Designing an antibody Fv against holo-[acyl-carrier-protein] synthase

The binder covers a largely helical surface of holo-[acyl-carrier-protein] synthase from Alphaproteobacteria. Its light chain (LC) lies against aromatic side chains bordered by arginines, while its heavy chain (HC) covers a glycine-rich loop and neighboring helices.

Target: MIIGIGSDLIDIRRVEKTLDRFGERFTNRVFTEIERAKSDRRKMRAASYAKRFAAKEACSKALGSGISMGVAWKELGVVNLPSGKPTIELTGSARERLDSLTPQGLVARIDVTITDDYPLAQAFVVISAWPSDWPVNV

Starting Fv: VH: QVQLLESGAELARPGASVKLSCKASGYTSTPASFQWVRQRPGQGLEWIGAIYSGGGGTRYSQKFKGKATLTADTSSSTASMQLSSLASEDSAVYYCARDHGTDNYWGQGTSVTVSS VL: DIQMTQSPSSLSASLGGKVTITCKANQDVGFDVAWYQHKPGKGPRLLIYYLAFLLSGISSRFSGSGSGRDYSFSISNLEPEDAATYYCLQSDGSSLTFGGGTKLEIK

Predicted complex (target, then binder):
């Protein structure tokens, strides 16, 4: 069953400006070590950061969070499964909120897709609940 | 397009309670959070608290703990705030807002007047 | 508790000009700063979140910045509809704190 859905569209140029103005102060505050390592290796560094930022915002919407009921941005970490498929790891308050939305006896799965077409980056997140013995593809 | 439909103006005596409501209409993504803010005459904005409609989690300004009680009904997309033990300083315009990520929508405000 | 001291309390400026409003926090609040516009008879309107990110549909004439304990908000190329009261807002994930507000008049 679907627990939540979220999408986000962001202007990469806004993230470029933020990276130029604030540098590591911004990236260290918002992104996990894994996310920074991946984005800093990319030729299109700002696009990589923008896509991950959009994924975090989309995931926040899927959880029903707003900017006022925030979860820390680092608690919404974009990672890749062994298959190369992206997902989001939730920690701290974000994980607690997901657990509160997940029906007892089920496990939550987070599916994300991210894309960009300069100057826009986009993410879609679906959070679904599954029986614990349901097959998981990796 | 989301619209917030707020309950009507309230006139109350000191010591009474009132309940304000805020209903989201139109197409709304779920779950979401609701915030409450007030503005006393001649004063700035004051944050009262917030409630998460999906799990019922609440947060309160320290000033309003014991004064305000927030509830939400996900099936009707309605948030409610009960103000108790009303005093003259509680006379204000009360705003609700609905947050869903960066989607931030505000009501037009509900006047509460506390007079003896 | 976080405290946000906003200045000036009021400001008058000419069409086409630029204004800057400041908020000083009692501690470093990082990027957890937003800016709201409030007009009489209407609900507040969020303009900028997370220090410098403009909401979708908000003019690029608005900008936000800051570091340490000092945060600023600017409006360039002032238009008549910019007359309003502006508030900084700090969110620490558990509570929100507004600044005292700045009433902007356009002459």

All structures here are models, and each verdict on binding is a prediction from the modeled interface, not a measurement. Binder residues carry HC or LC and are numbered sequentially along each chain; unprefixed residues belong to the target. Each mutant is compared with the template, the best design so far.

1. LC A52R replaces a CDR-L2 alanine that rests against Phe22. The substitution is computed to be strongly unfavorable. The arginine lies on Thr18, close to Arg21, and the LC framework loses its hydrogen bonds to Arg21. Bulk and charge repulsion probably both contribute.

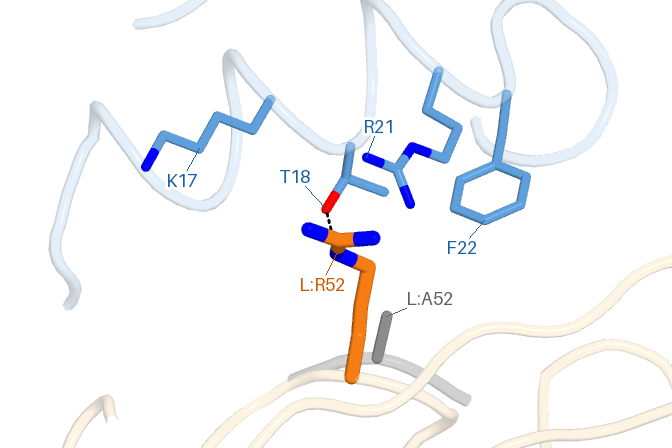
LC A52R near Thr18, Arg21 and Phe22, with the old side chain gray, the new one orange and target residues blue. Only one of the repeated predictions is pictured each time, with dashes for its possible hydrogen bonds; the text counts only contacts that most of the models share.

2. LC F31Y adds a hydroxyl to a CDR-L1 ring nestled among Phe22, Arg25, Phe26 and Arg29. The computed effect is strongly unfavorable. No reliable pose emerges, so we can only suppose that the site lacks room for a polar tip.

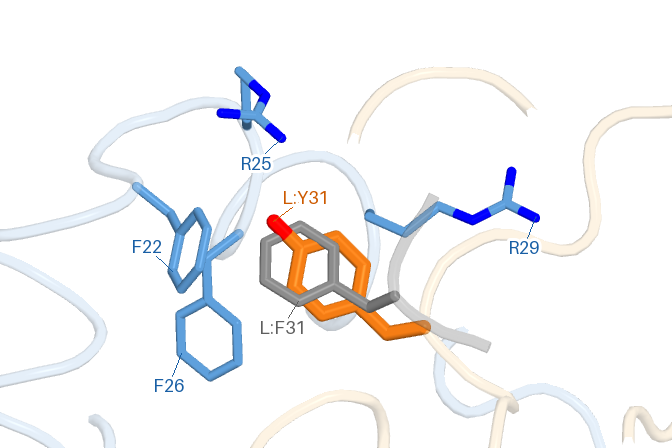
LC F31Y with Phe22, Arg25, Phe26 and Arg29.

3. HC D99E lengthens a CDR-H3 acid that contacts Gly66 and hydrogen-bonds to Ser68. This is computed to be favorable, and the mutant becomes the template. Glutamate keeps those interactions and adds hydrogen bonds to the Ile67 and Ser68 backbone, apparently thanks to its longer reach. Nearby, HC Thr102 bonds to Glu57 and HC Asp103 pairs with Lys61.

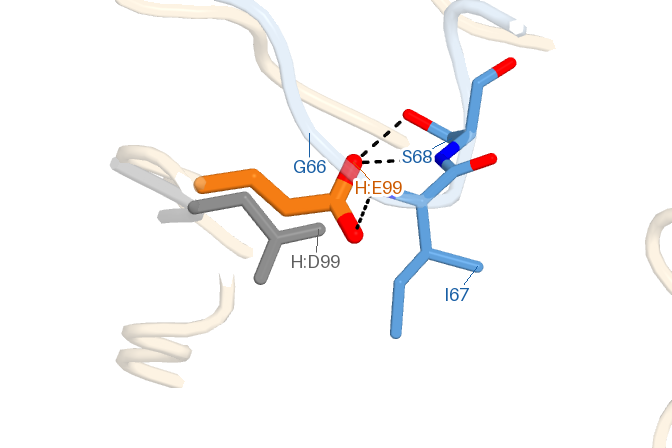
HC D99E beside Gly66, Ile67 and Ser68.

4. HC G54N puts a side chain on a CDR-H2 glycine that only grazes Arg97 and Leu101. The computed result is favorable, so the template now carries HC D99E and G54N. The asparagine and the HC Gly55 backbone both hydrogen-bond to Arg97, plausibly anchoring this edge of the interface.

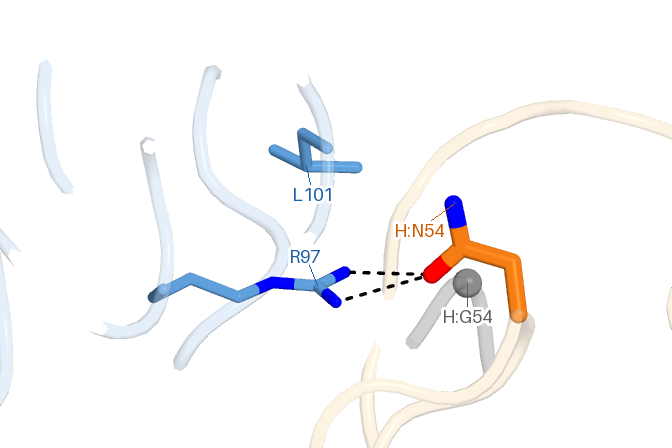
HC G54N with Arg97 and Leu101.

5. HC R59G, H100Q and D103Y come together. In CDR-H2, HC Arg59 bonds to the Ser68 backbone and lies against Met69; in CDR-H3, HC His100 contacts Lys61 and bonds to its backbone, while HC Asp103 forms a salt bridge with it. The combination is computed to be strongly unfavorable. The glycine and tyrosine make no lasting contact, and the glutamine only skims the loop. Losing several polar anchors could explain this, though their shares cannot be separated.

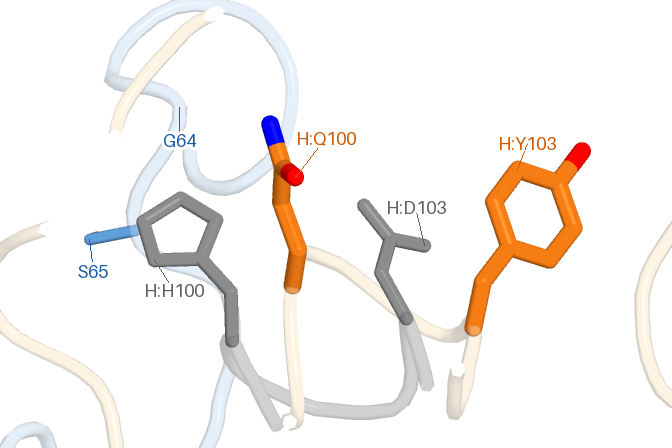
HC H100Q and D103Y near Gly64 and Ser65, with the old binder superimposed on the new pose.

6. HC G101W accompanies LC V29D and F53T. The CDR-H3 glycine pairs backbone to backbone with Ser65, the CDR-L1 valine's backbone bonds to Arg29, and the CDR-L2 phenylalanine sits against Thr18, Phe26 and the target's Phe53. Computation finds the set strongly unfavorable, with no dependable pose. Crowding at the loop or lost aromatic packing might be responsible, but no substitution is isolated.

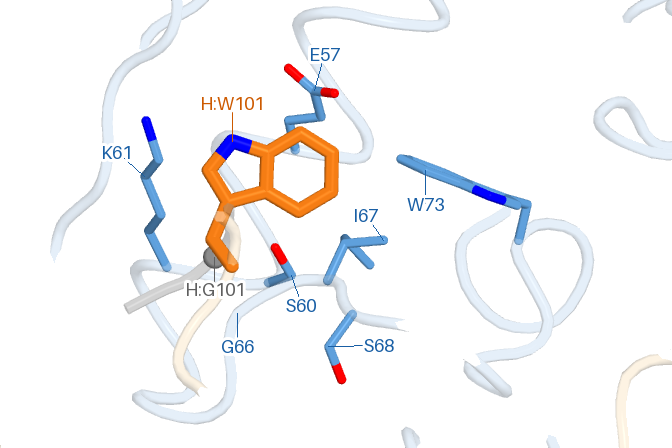
HC G101W amid Glu57, Ser60, Lys61, Gly66, Ile67, Ser68 and Trp73.

7. HC Y52L exchanges a CDR-H2 ring that lies across Gly64, Ser65, Met69 and Arg97. The substitution is computed to be neutral, and the template stays. Leucine covers similar ground and reaches Leu101. New contacts from CDR-H1 to the loop may offset the hydrogen bonds to Arg97 lost by HC Asn54 and HC Gly55.

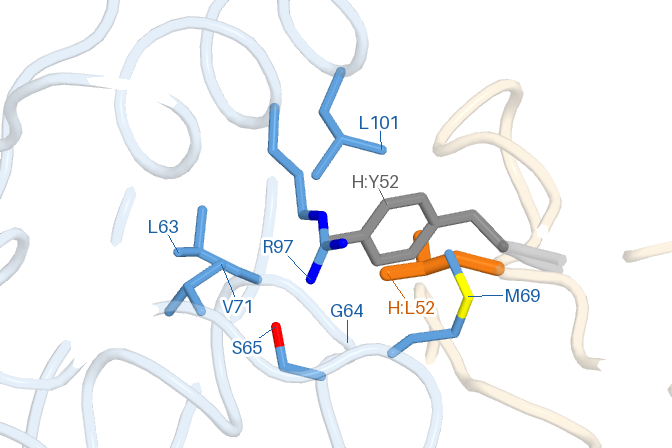
HC Y52L with Gly64, Ser65, Met69, Arg97 and Leu101.

8. HC P31H and Y52D are combined with LC Y50L. The CDR-H1 proline brushes Ile3, Ala62 and Leu101, among others; HC Tyr52 spans the loop and Arg97; and LC Tyr50, in CDR-L2, contacts Phe26, Val30 and Trp73. Together they are computed to be unfavorable. Histidine bonds to the Ile3 backbone and aspartate forms a salt bridge with Arg97, but leucine trades Phe26 for the target's Phe53, and HC packing on Ser68 and Met69 thins. The lost packing may outweigh the polar gains.

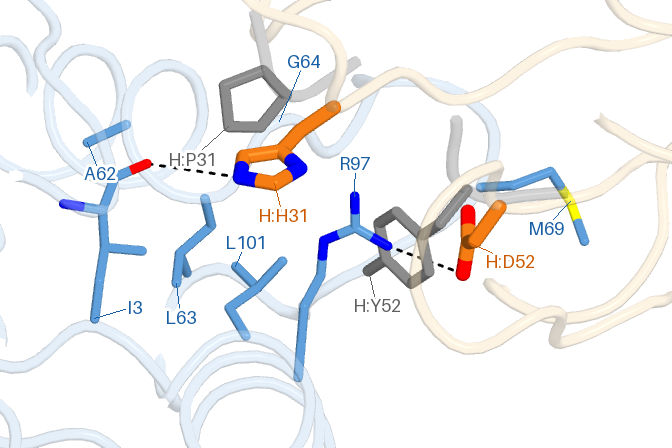
HC P31H and Y52D near Ile3, Ala62, Gly64, Met69, Arg97 and Leu101.

9. HC A32S alters a CDR-H1 alanine in faint contact with Gly64 and Arg97. The computed effect is neutral. Serine is just as detached, and its hydroxyl seems to find no target partner.

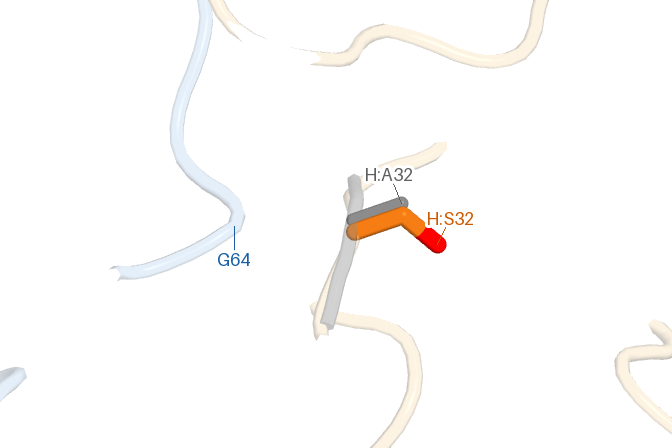
HC A32S beside Gly64.

10. HC A32N, N54K and G57K change that same alanine, the asparagine bonded to Arg97, and a CDR-H2 glycine that skirts Met69. Overall, the mutant is computed to be neutral. The pose shifts: HC Asn32 contacts Ser65 and bonds to the Gly66 backbone, both lysines hardly engage, and HC Ser33 loses its backbone bond to Gly64. Gains and losses appear to cancel.

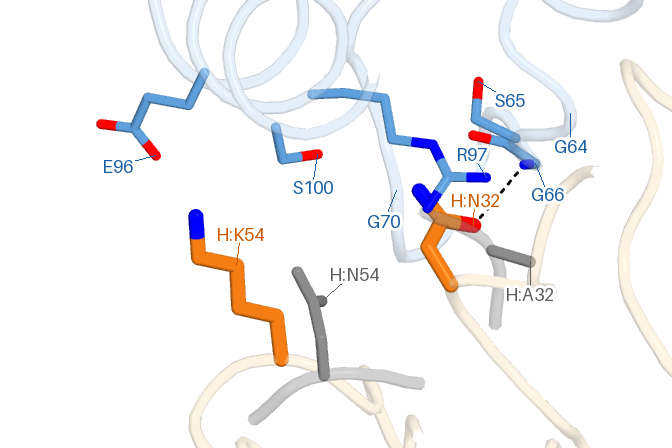
HC A32N and N54K near Ser65, Gly66, Glu96 and Arg97, with the old binder superimposed on the new pose.

11. HC G57Y places a large ring on the glycine at the fringe of Met69. This is computed to be unfavorable. Tyrosine settles against Glu96, Arg97 and Ser100, but HC Gly55 loses its bond to Arg97 and HC Arg59 its bond to Ser68. Accommodating the ring may disturb CDR-H2.

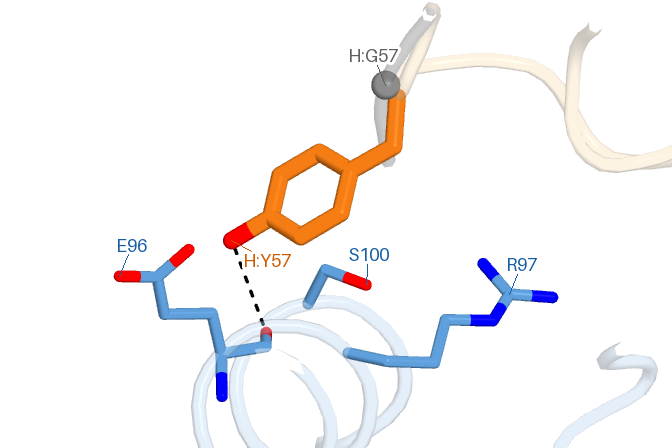
HC G57Y with Glu96, Arg97 and Ser100.

12. LC L54Y changes a CDR-L2 residue whose backbone hydrogen-bonds to Arg14. The outcome is computed to be neutral. Tyrosine leans on Arg14 instead, perhaps an even exchange of contacts.

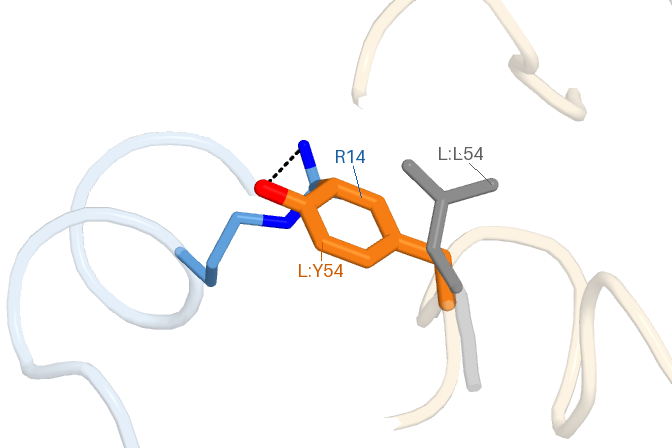
LC L54Y beside Arg14.

13. LC F53Y adds a hydroxyl to the ring that meets Thr18, Phe26 and the target's Phe53. Here the computed effect is unfavorable. The ring keeps the target's Phe53 but leaves Thr18 and Phe26 for Arg14 and Val15, suggesting that the hydroxyl fits the original nonpolar site poorly.

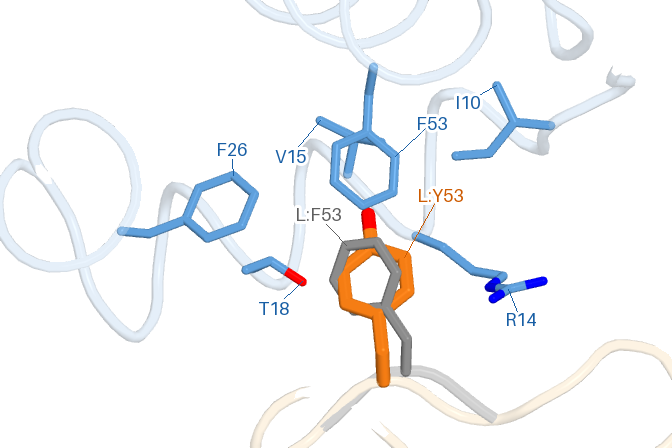
LC F53Y among the target's Arg14, Val15, Thr18, Phe26 and Phe53.

14. HC A50Q enlarges a CDR-H2 alanine that contacts Ser68. The change is computed to be neutral. The new glutamine scarcely reaches Met69, while HC Gln35 moves from Ser68 to Met69, so contacts seem merely redistributed.

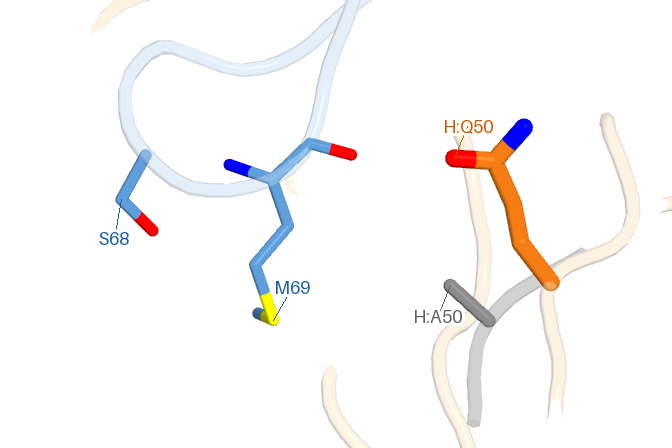
HC A50Q with Ser68 and Met69.

15. LC D32W replaces the CDR-L1 aspartate that forms a salt bridge with Arg29. Computation rates it unfavorable. Tryptophan reaches Trp73, but the salt bridge disappears and LC Tyr50 loses Val30. The added aromatic contact probably cannot repay the lost charge pair.

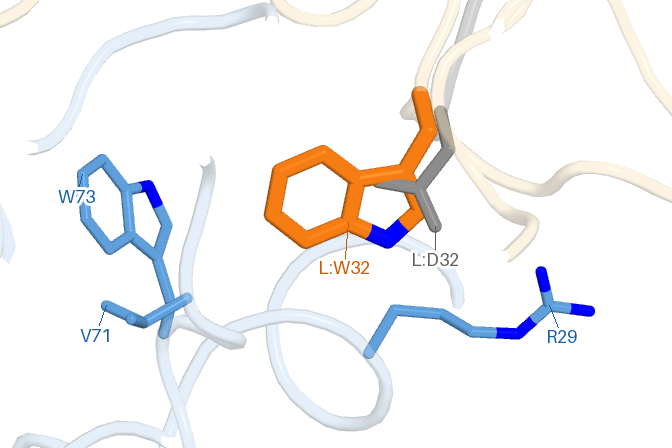
LC D32W with Arg29, Val71 and Trp73.

16. HC P31N, S33A and H100Q alter the proline loosely touching Ile3, Ala62 and Leu101, the CDR-H1 serine that meets Met69 and pairs with the Gly64 backbone, and the histidine on Lys61. The set is computed to be favorable and becomes the template. Asparagine hydrogen-bonds to the Ile3 and Ala62 backbone and rests on Leu101, alanine preserves the serine's contacts, and glutamine largely lets go of Lys61. The asparagine's bonds are a plausible source of the gain, though untested alone. HC H100Q, also present in mutant 5, is evidently tolerable in this company.

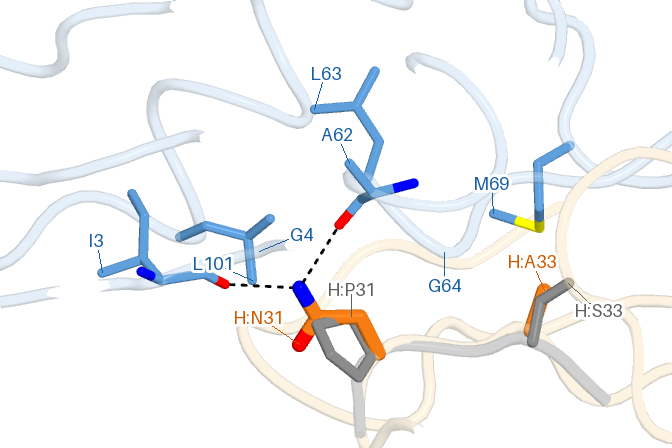
HC P31N and S33A near Ile3, Ala62, Gly64, Met69 and Leu101.

17. HC G56P stiffens CDR-H2 at a glycine just within reach of Arg97. It is computed to be neutral, leaving the template unchanged. Proline touches Ser100 while HC Tyr52 loses Gly64, an apparently balanced trade.

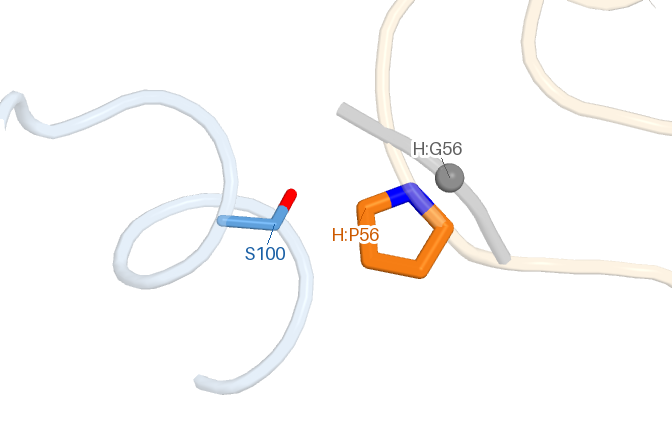
HC G56P beside Ser100.

The best design is mutant 16, which carries HC P31N, S33A, G54N, D99E and H100Q with an unchanged LC. Its modeled interface is confident, and it is predicted to bind far better than the starting Fv.

Final Fv: VH: QVQLLESGAELARPGASVKLSCKASGYTSTNAAFQWVRQRPGQGLEWIGAIYSNGGGTRYSQKFKGKATLTADTSSSTASMQLSSLASEDSAVYYCAREQGTDNYWGQGTSVTVSS VL: DIQMTQSPSSLSASLGGKVTITCKANQDVGFDVAWYQHKPGKGPRLLIYYLAFLLSGISSRFSGSGSGRDYSFSISNLEPEDAATYYCLQSDGSSLTFGGGTKLEIK

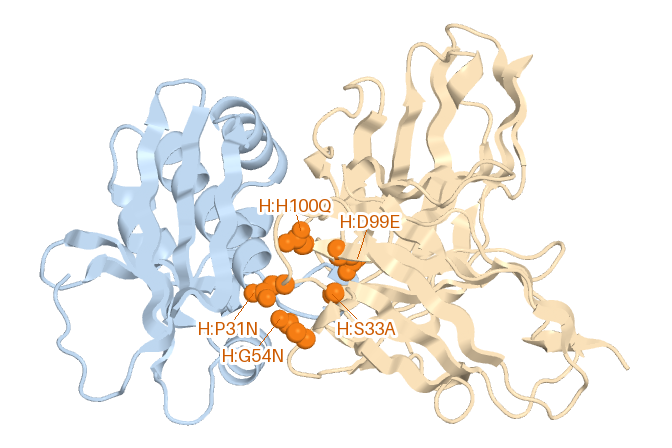
The final complex, with the target pale blue, the binder pale orange and side chains that differ from the start as orange spheres.

On the aromatic patch around Phe22 and Phe26, the predictions favor phenylalanine at LC 31 and LC 53, with a small residue at LC 52 and an acid at LC 32 facing Arg29. They disfavor hydroxyls on those rings, arginine beside Arg21, and trading the salt bridge for bulk.

Along the loop and its neighbors, the predictions favor well-placed hydrogen bonding: glutamate at HC 99 for Ser68, asparagine at HC 54 for Arg97 and, with its companion substitutions, asparagine at HC 31 for the Ile3 and Ala62 backbone. HC 52 accepts tyrosine or leucine, whereas tyrosine at HC 57 is best avoided. Keeping HC Arg59, HC Gly101, HC Asp103 and LC Tyr50 is also consistent with the predictions, although each was changed only in combination.